Student: A tyrosine, with phenylalanines and methionines nearby, marks this largely helical site on UPF0342 protein DFQ01_14211 from Paenibacillus.

The target is: MNVYDKAYELAKSLRESAEAQALQAAKRSVDGDPDAKRSLEGFMERQHMLQHQMMSGEEPSPGELEQMNKLYELLTLNPLISQYFEAERRFAVLFEDVNRILGEGLKSLLD

The starting nanobody is: DVQLVESGGGLVQPGGSLRLSCAASESFSPHAPNAWYRQGPGEQRELVAVIMKLTGMFYADSVKGRFTISRDNAKNMVYLLMSNLRPEDTAVYYCNRGAGSPWGQGTQVTVSS

Tutor: Every structure and outcome here is a model's prediction, with no assay behind it. Numbering is sequential along each chain, not an antibody scheme. Edited residues are the nanobody's, and the partners they touch are the target's. Each variant is compared with the parent, the best design so far.

Student: What about H31→S + A32→M + A99→K? In CDR1, H31 lies against F43, M44 and F85 and hydrogen-bonds to Q47 and E88. A32 touches Y72, and A99 in CDR3 touches P62.

Tutor: It ranks far worse, with no reliable placement. Losing histidine's bulk may contribute.

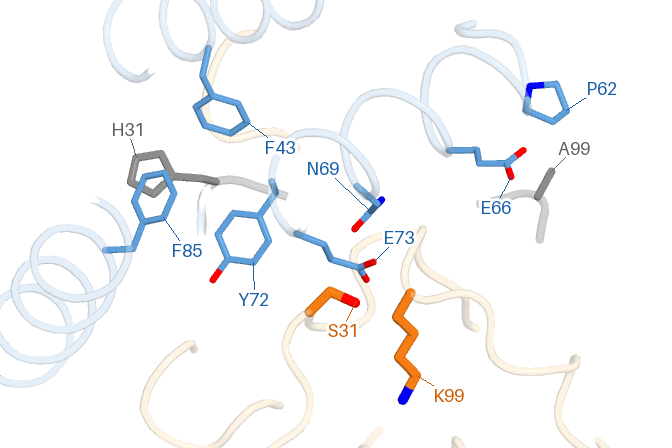
H31→S and A99→K, overlaid on the parent's pose near F43 and P62, with old side chains gray, new ones orange and target residues blue. The close-ups each come from a single predicted structure, whose polar contacts are dashed; the text follows the consensus of the predictions, so the two can differ.

Student: And P30→L + H31→D + A99→L? P30 only grazes Q47 and R89.

Tutor: Again far worse, and without a trustworthy pose. Aspartate might be repelled by E88.

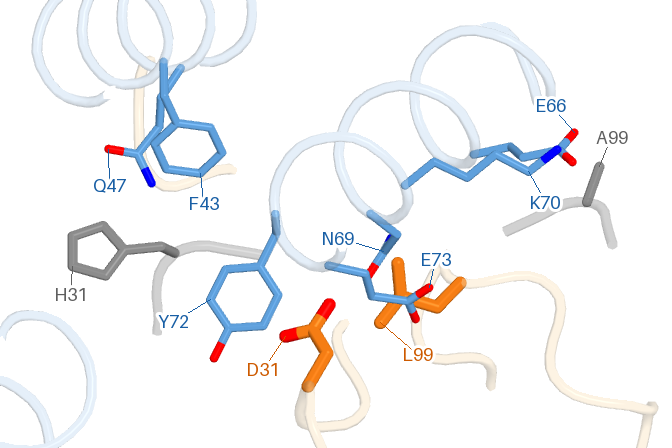
H31→D and A99→L, overlaid on the parent's pose near F43, Q47 and E66.

Student: In CDR2, K53→G + L54→Y + F58→W? K53 touches Q47, L54 has no steady partner, and F58 covers the target's M54 and its G57–P60 loop.

Tutor: This ranks far better and becomes the parent. Y54 reaches A92, while W58 hydrogen-bonds to G57's backbone. Tryptophan's ring NH, which phenylalanine lacks, plausibly helps, though the edits share the credit.

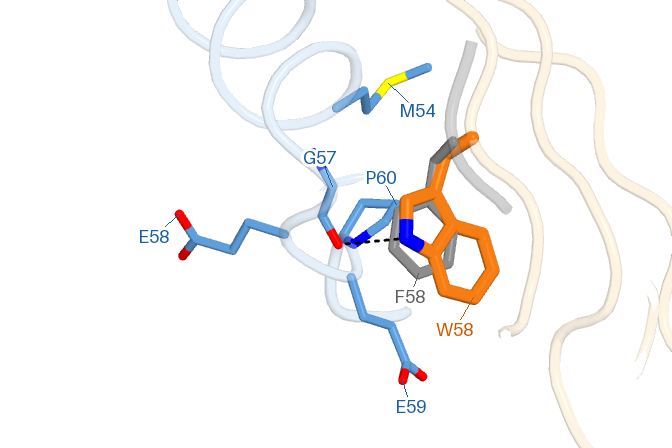
F58→W beside target M54 and G57–P60.

Student: H31→S + W58→L + A99→P, changing the contacts with F43, the loop and P62?

Tutor: That is predicted to weaken binding greatly. S31 keeps the hydrogen bonds but packs only against F43, and L58 loses the G57 bond. Polar contacts alone seem insufficient at 31.

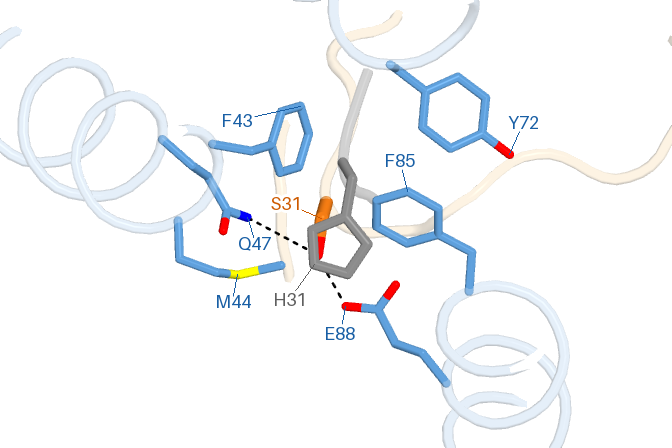
H31→S among F43, M44, Q47 and E88.

Student: S27→K + W58→F + R97→N? S27 brushes R89, W58 bonds to G57, and R97 rests against N69.

Tutor: It scores below the parent. K27 puts a positive charge beside R89, and F58 forfeits the G57 bond; either could cost.

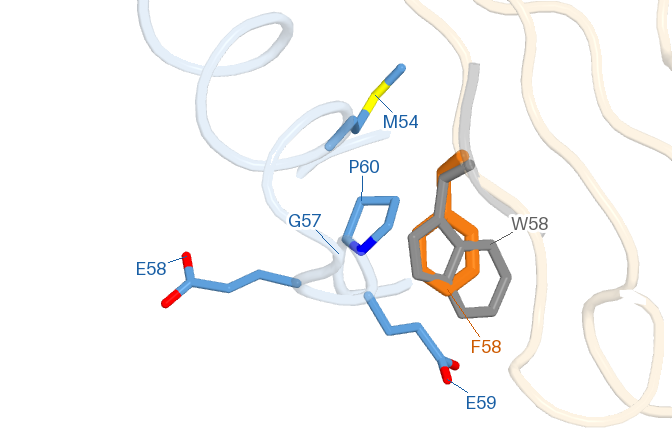
W58→F against target M54 and G57–P60.

Student: P33→S + V50→G + G98→L? P33 touches L65, M68 and N69, V50 touches target M54 and L65, and G98 skims L65 and E66.

Tutor: A much poorer predicted binder. L98 reaches L65, but S33 and G50 hardly touch anything, probably leaving a greasy patch uncovered.

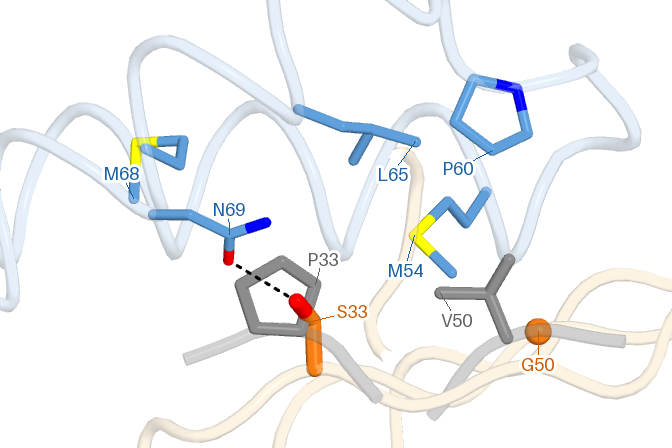
P33→S and V50→G near target M54, L65 and M68.

Student: F28→H + P33→T + G56→L? Besides that proline, F28 grazes R89, and G56 grazes target Q51, M54 and M55.

Tutor: These are expected to hurt. L56 settles against all three neighbors, but T33 gives up the proline's packing, which may matter more.

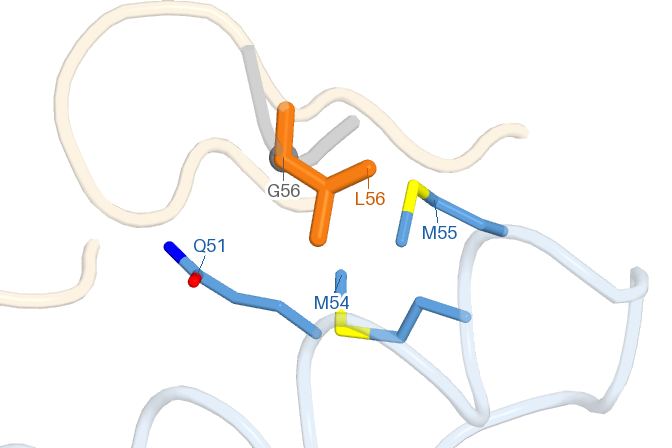
G56→L beside target Q51, M54 and M55.

Student: F28→N + P30→A + H31→L? P30's backbone now bonds to Q47, and H31 still sits between F43 and E88.

Tutor: It ranks better and is the new parent. N28 meets Y72, and A30's backbone bonds to E88. L31 nestles against F43 and M44, with a backbone bond to Q47. Leucine plausibly suits those nonpolar neighbors while the backbone handles the polar ones.

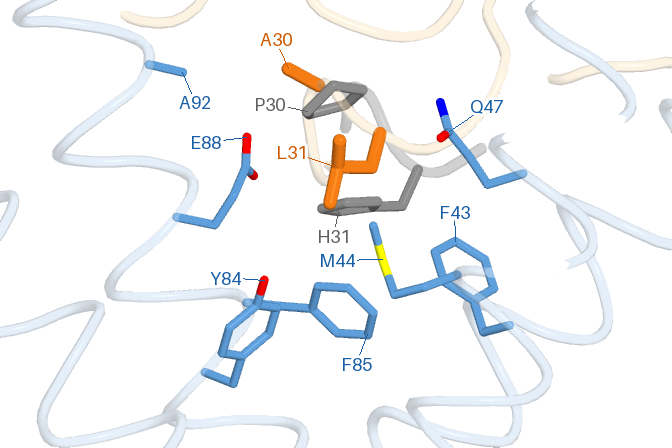
H31→L and P30→A near F43, M44, Q47 and E88.

Student: L31→K + M52→S + Y54→V? Besides that leucine, M52 touches target Q47, L50, Q51 and M54. Y54 now touches F91, A92 and F95 and bonds to E88.

Tutor: The variant scores far below the parent, with no dependable pose. Charging one packing residue and shrinking two probably removes too much nonpolar contact.

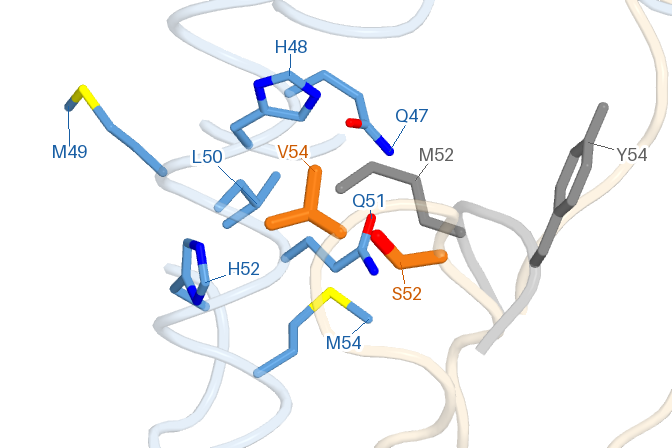
Y54→V and M52→S, overlaid on the parent's pose near target Q47, L50, Q51 and M54.

Student: S29→G + Y54→L + S101→P? S29 touches Y72 and F85 and bonds to E88, Y54 covers the F91 patch, and S101 has no steady partner.

Tutor: A better predicted binder, so it becomes the parent. L54 keeps F91, A92 and F95, suggesting tyrosine's hydroxyl is dispensable. G29 makes little contact and P101 no steady one, but the binder's L31 gains F85 and its T55 gains F95. Glycine may let CDR1 settle.

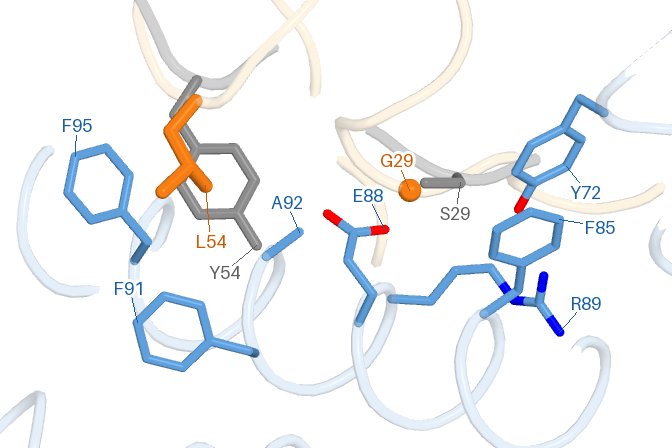
Y54→L and S29→G near Y72, E88, F91, A92 and F95.

Student: M52→F + L54→F + W58→D, at the contacts with L50, F91 and the loop?

Tutor: It ranks far worse. Both phenylalanines keep their predecessors' partners, but D58 retains only target M54. Losing the loop, whose E58 and E59 could repel aspartate, is the likeliest cause.

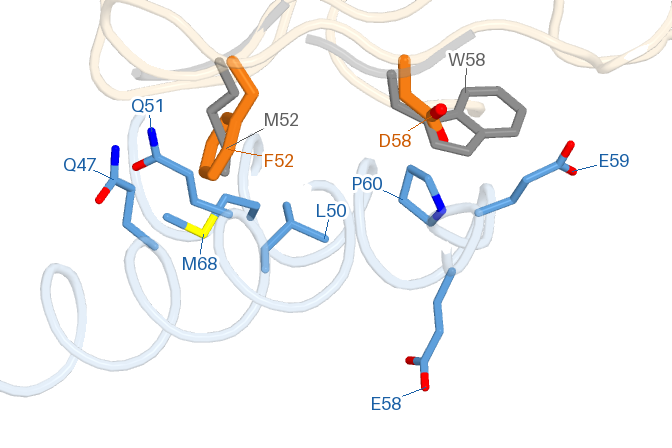
M52→F and W58→D near L50, Q51, E58 and E59.

Student: L31→M + G56→K + R97→I? The old residues touch F43, graze Q51 and rest against N69, respectively.

Tutor: Predicted binding weakens sharply. M31 keeps leucine's partners and K56 reaches Q51 and M55. However, I97 leaves N69, and CDR3 loses P62 and its backbone bonds to E66, perhaps the real damage.

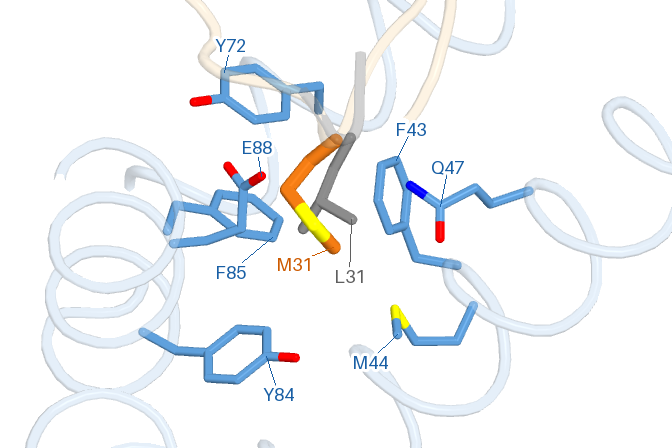
L31→M among F43, M44, Y72 and F85.

Student: G29→E + L31→P + G100→L? G29 skims Y72 and E88, L31 touches F43 and M44, and G100's backbone bonds to E66.

Tutor: It scores far below the parent. P31 loses M44 and E88, L100 trades its bond for packing, and the binder's A30 lets go of E88. CDR1 is probably distorted.

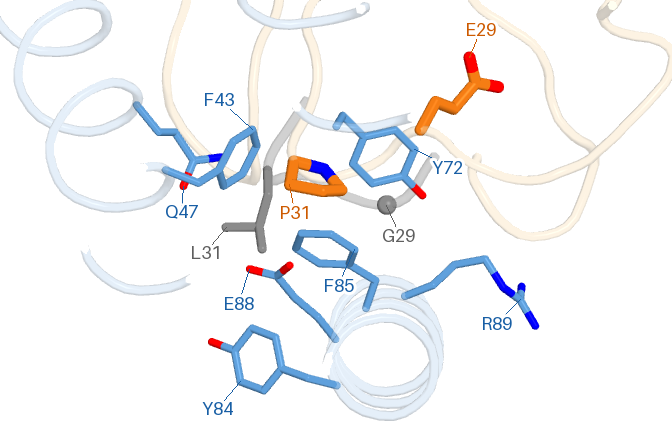
L31→P and G29→E near F43, Y72, F85 and E88.

Student: L31→H + M57→F + G100→R? M57 only brushes target M54, and the other two are as before.

Tutor: This ranks worse. R100 forms a salt bridge with E73, but H31 touches only Q47 and E88. The reshaped CDR1 may no longer seat histidine against the nonpolar residues.

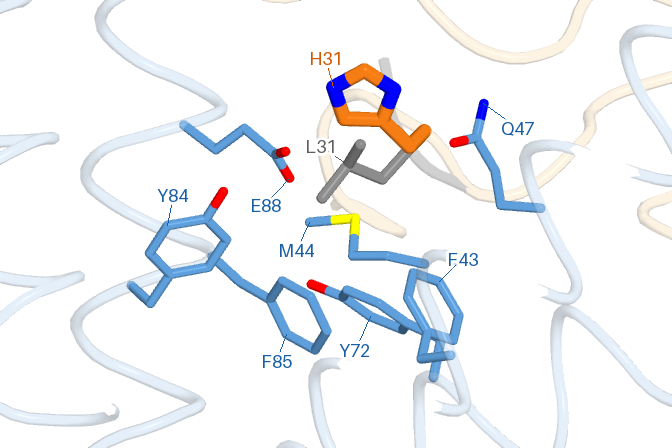
L31→H near F43, Q47, F85 and E88.

Student: L54→W + R97→T + G100→R, changing the contacts with F91, N69 and E66?

Tutor: They are expected to hurt badly. W54 loses F91, perhaps through excess bulk, and T97 scarcely reaches N69. The E73 salt bridge appears again without rescuing the variant.

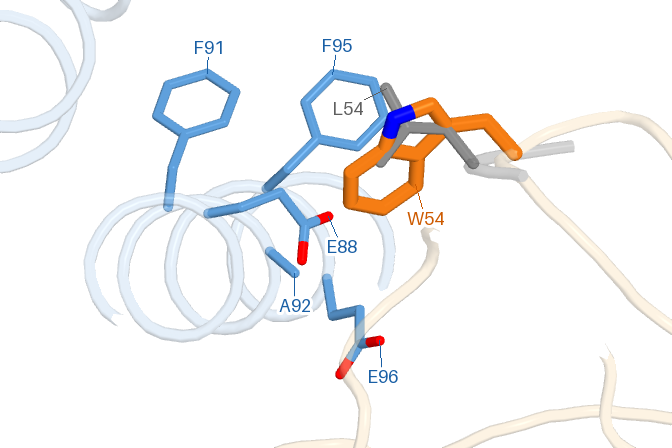
L54→W near F91, A92 and F95.

Student: A30→T + P33→D + L54→M? A30 bonds to E88, P33 touches L65 and M68, and L54 covers the F91 patch.

Tutor: A far poorer predicted binder. T30 loses the bond, D33 loses M68, and the new methionine misses F91. Aspartate probably sits badly on such a greasy surface.

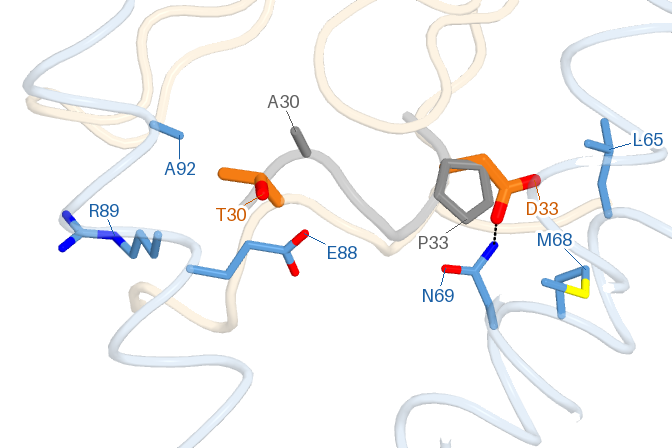
P33→D and A30→T near L65, M68 and E88.

Student: S27→Y + L31→D + L54→M? S27 grazes R89, and the leucines cover F43 and F91.

Tutor: It ranks far worse. Y27 gains packing against R89, but the methionine again misses F91, and D31 sits near E88, where repulsion is likely.

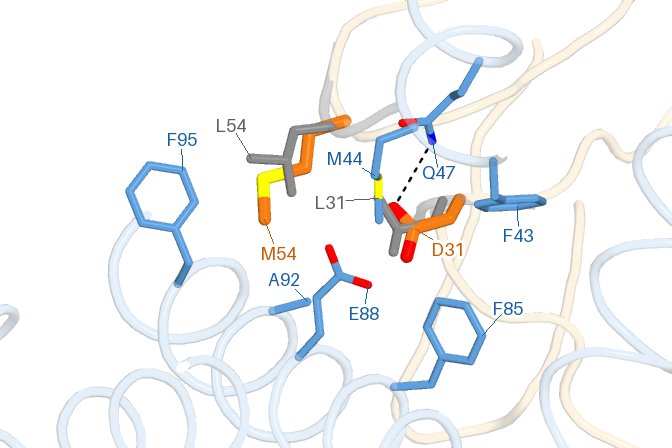
L31→D and L54→M near F43, E88, A92 and F95.

Student: S27→T + G29→A + L54→N? The first two make only glancing contacts, while L54 touches F91, A92 and F95.

Tutor: These are predicted to weaken binding greatly. N54 abandons both phenylalanines, presumably being too polar. The binder's A30 also loses E88, hinting that even alanine at 29 disturbs CDR1.

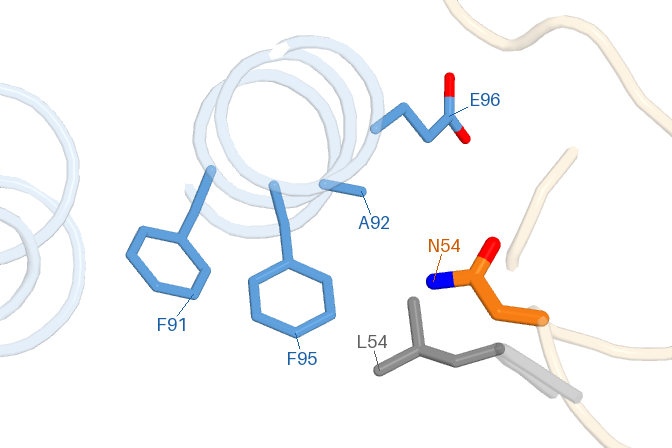
L54→N near F91, A92, F95 and E96.

Student: Which design comes out best?

Tutor: The parent formed by S29→G + Y54→L + S101→P. It ranks far better than the start, with a confidently predicted interface. It carries F28→N + S29→G + P30→A + H31→L + K53→G + F58→W + S101→P, with leucine restored at 54.

Its sequence is: DVQLVESGGGLVQPGGSLRLSCAASESNGALAPNAWYRQGPGEQRELVAVIMGLTGMWYADSVKGRFTISRDNAKNMVYLLMSNLRPEDTAVYYCNRGAGPPWGQGTQVTVSS

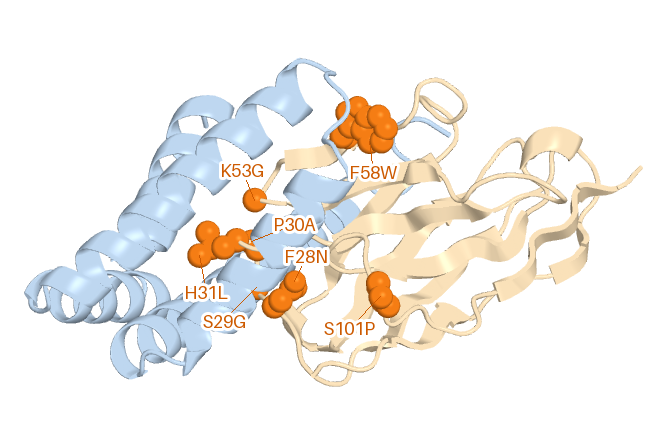
The final complex, with the target pale blue, the binder pale orange and side chains differing from the start as orange spheres.

Student: So what does this target want?

Tutor: The edits come in groups, so single positions are inferences. The predictions favor leucine at binder position 31, against F43, M44 and F85, and at 54, against F91, A92 and F95. They favor tryptophan at 58, covering the loop and bonding to G57, with the binder's P33, V50 and M52 covering the nonpolar stretch from L50 to M68.

Small residues at 29 and 30 accompany backbone bonds from CDR1 to Y72 and E88. In CDR3, R97 holds N69 while A99 and G100 bond to E66. The framework's R71 and N73, never edited, engage target E96.

The predictions disfavor aspartate at 31, 33 or 58, shrinking the packing residues, and giving up established contacts for an extra one at the rim.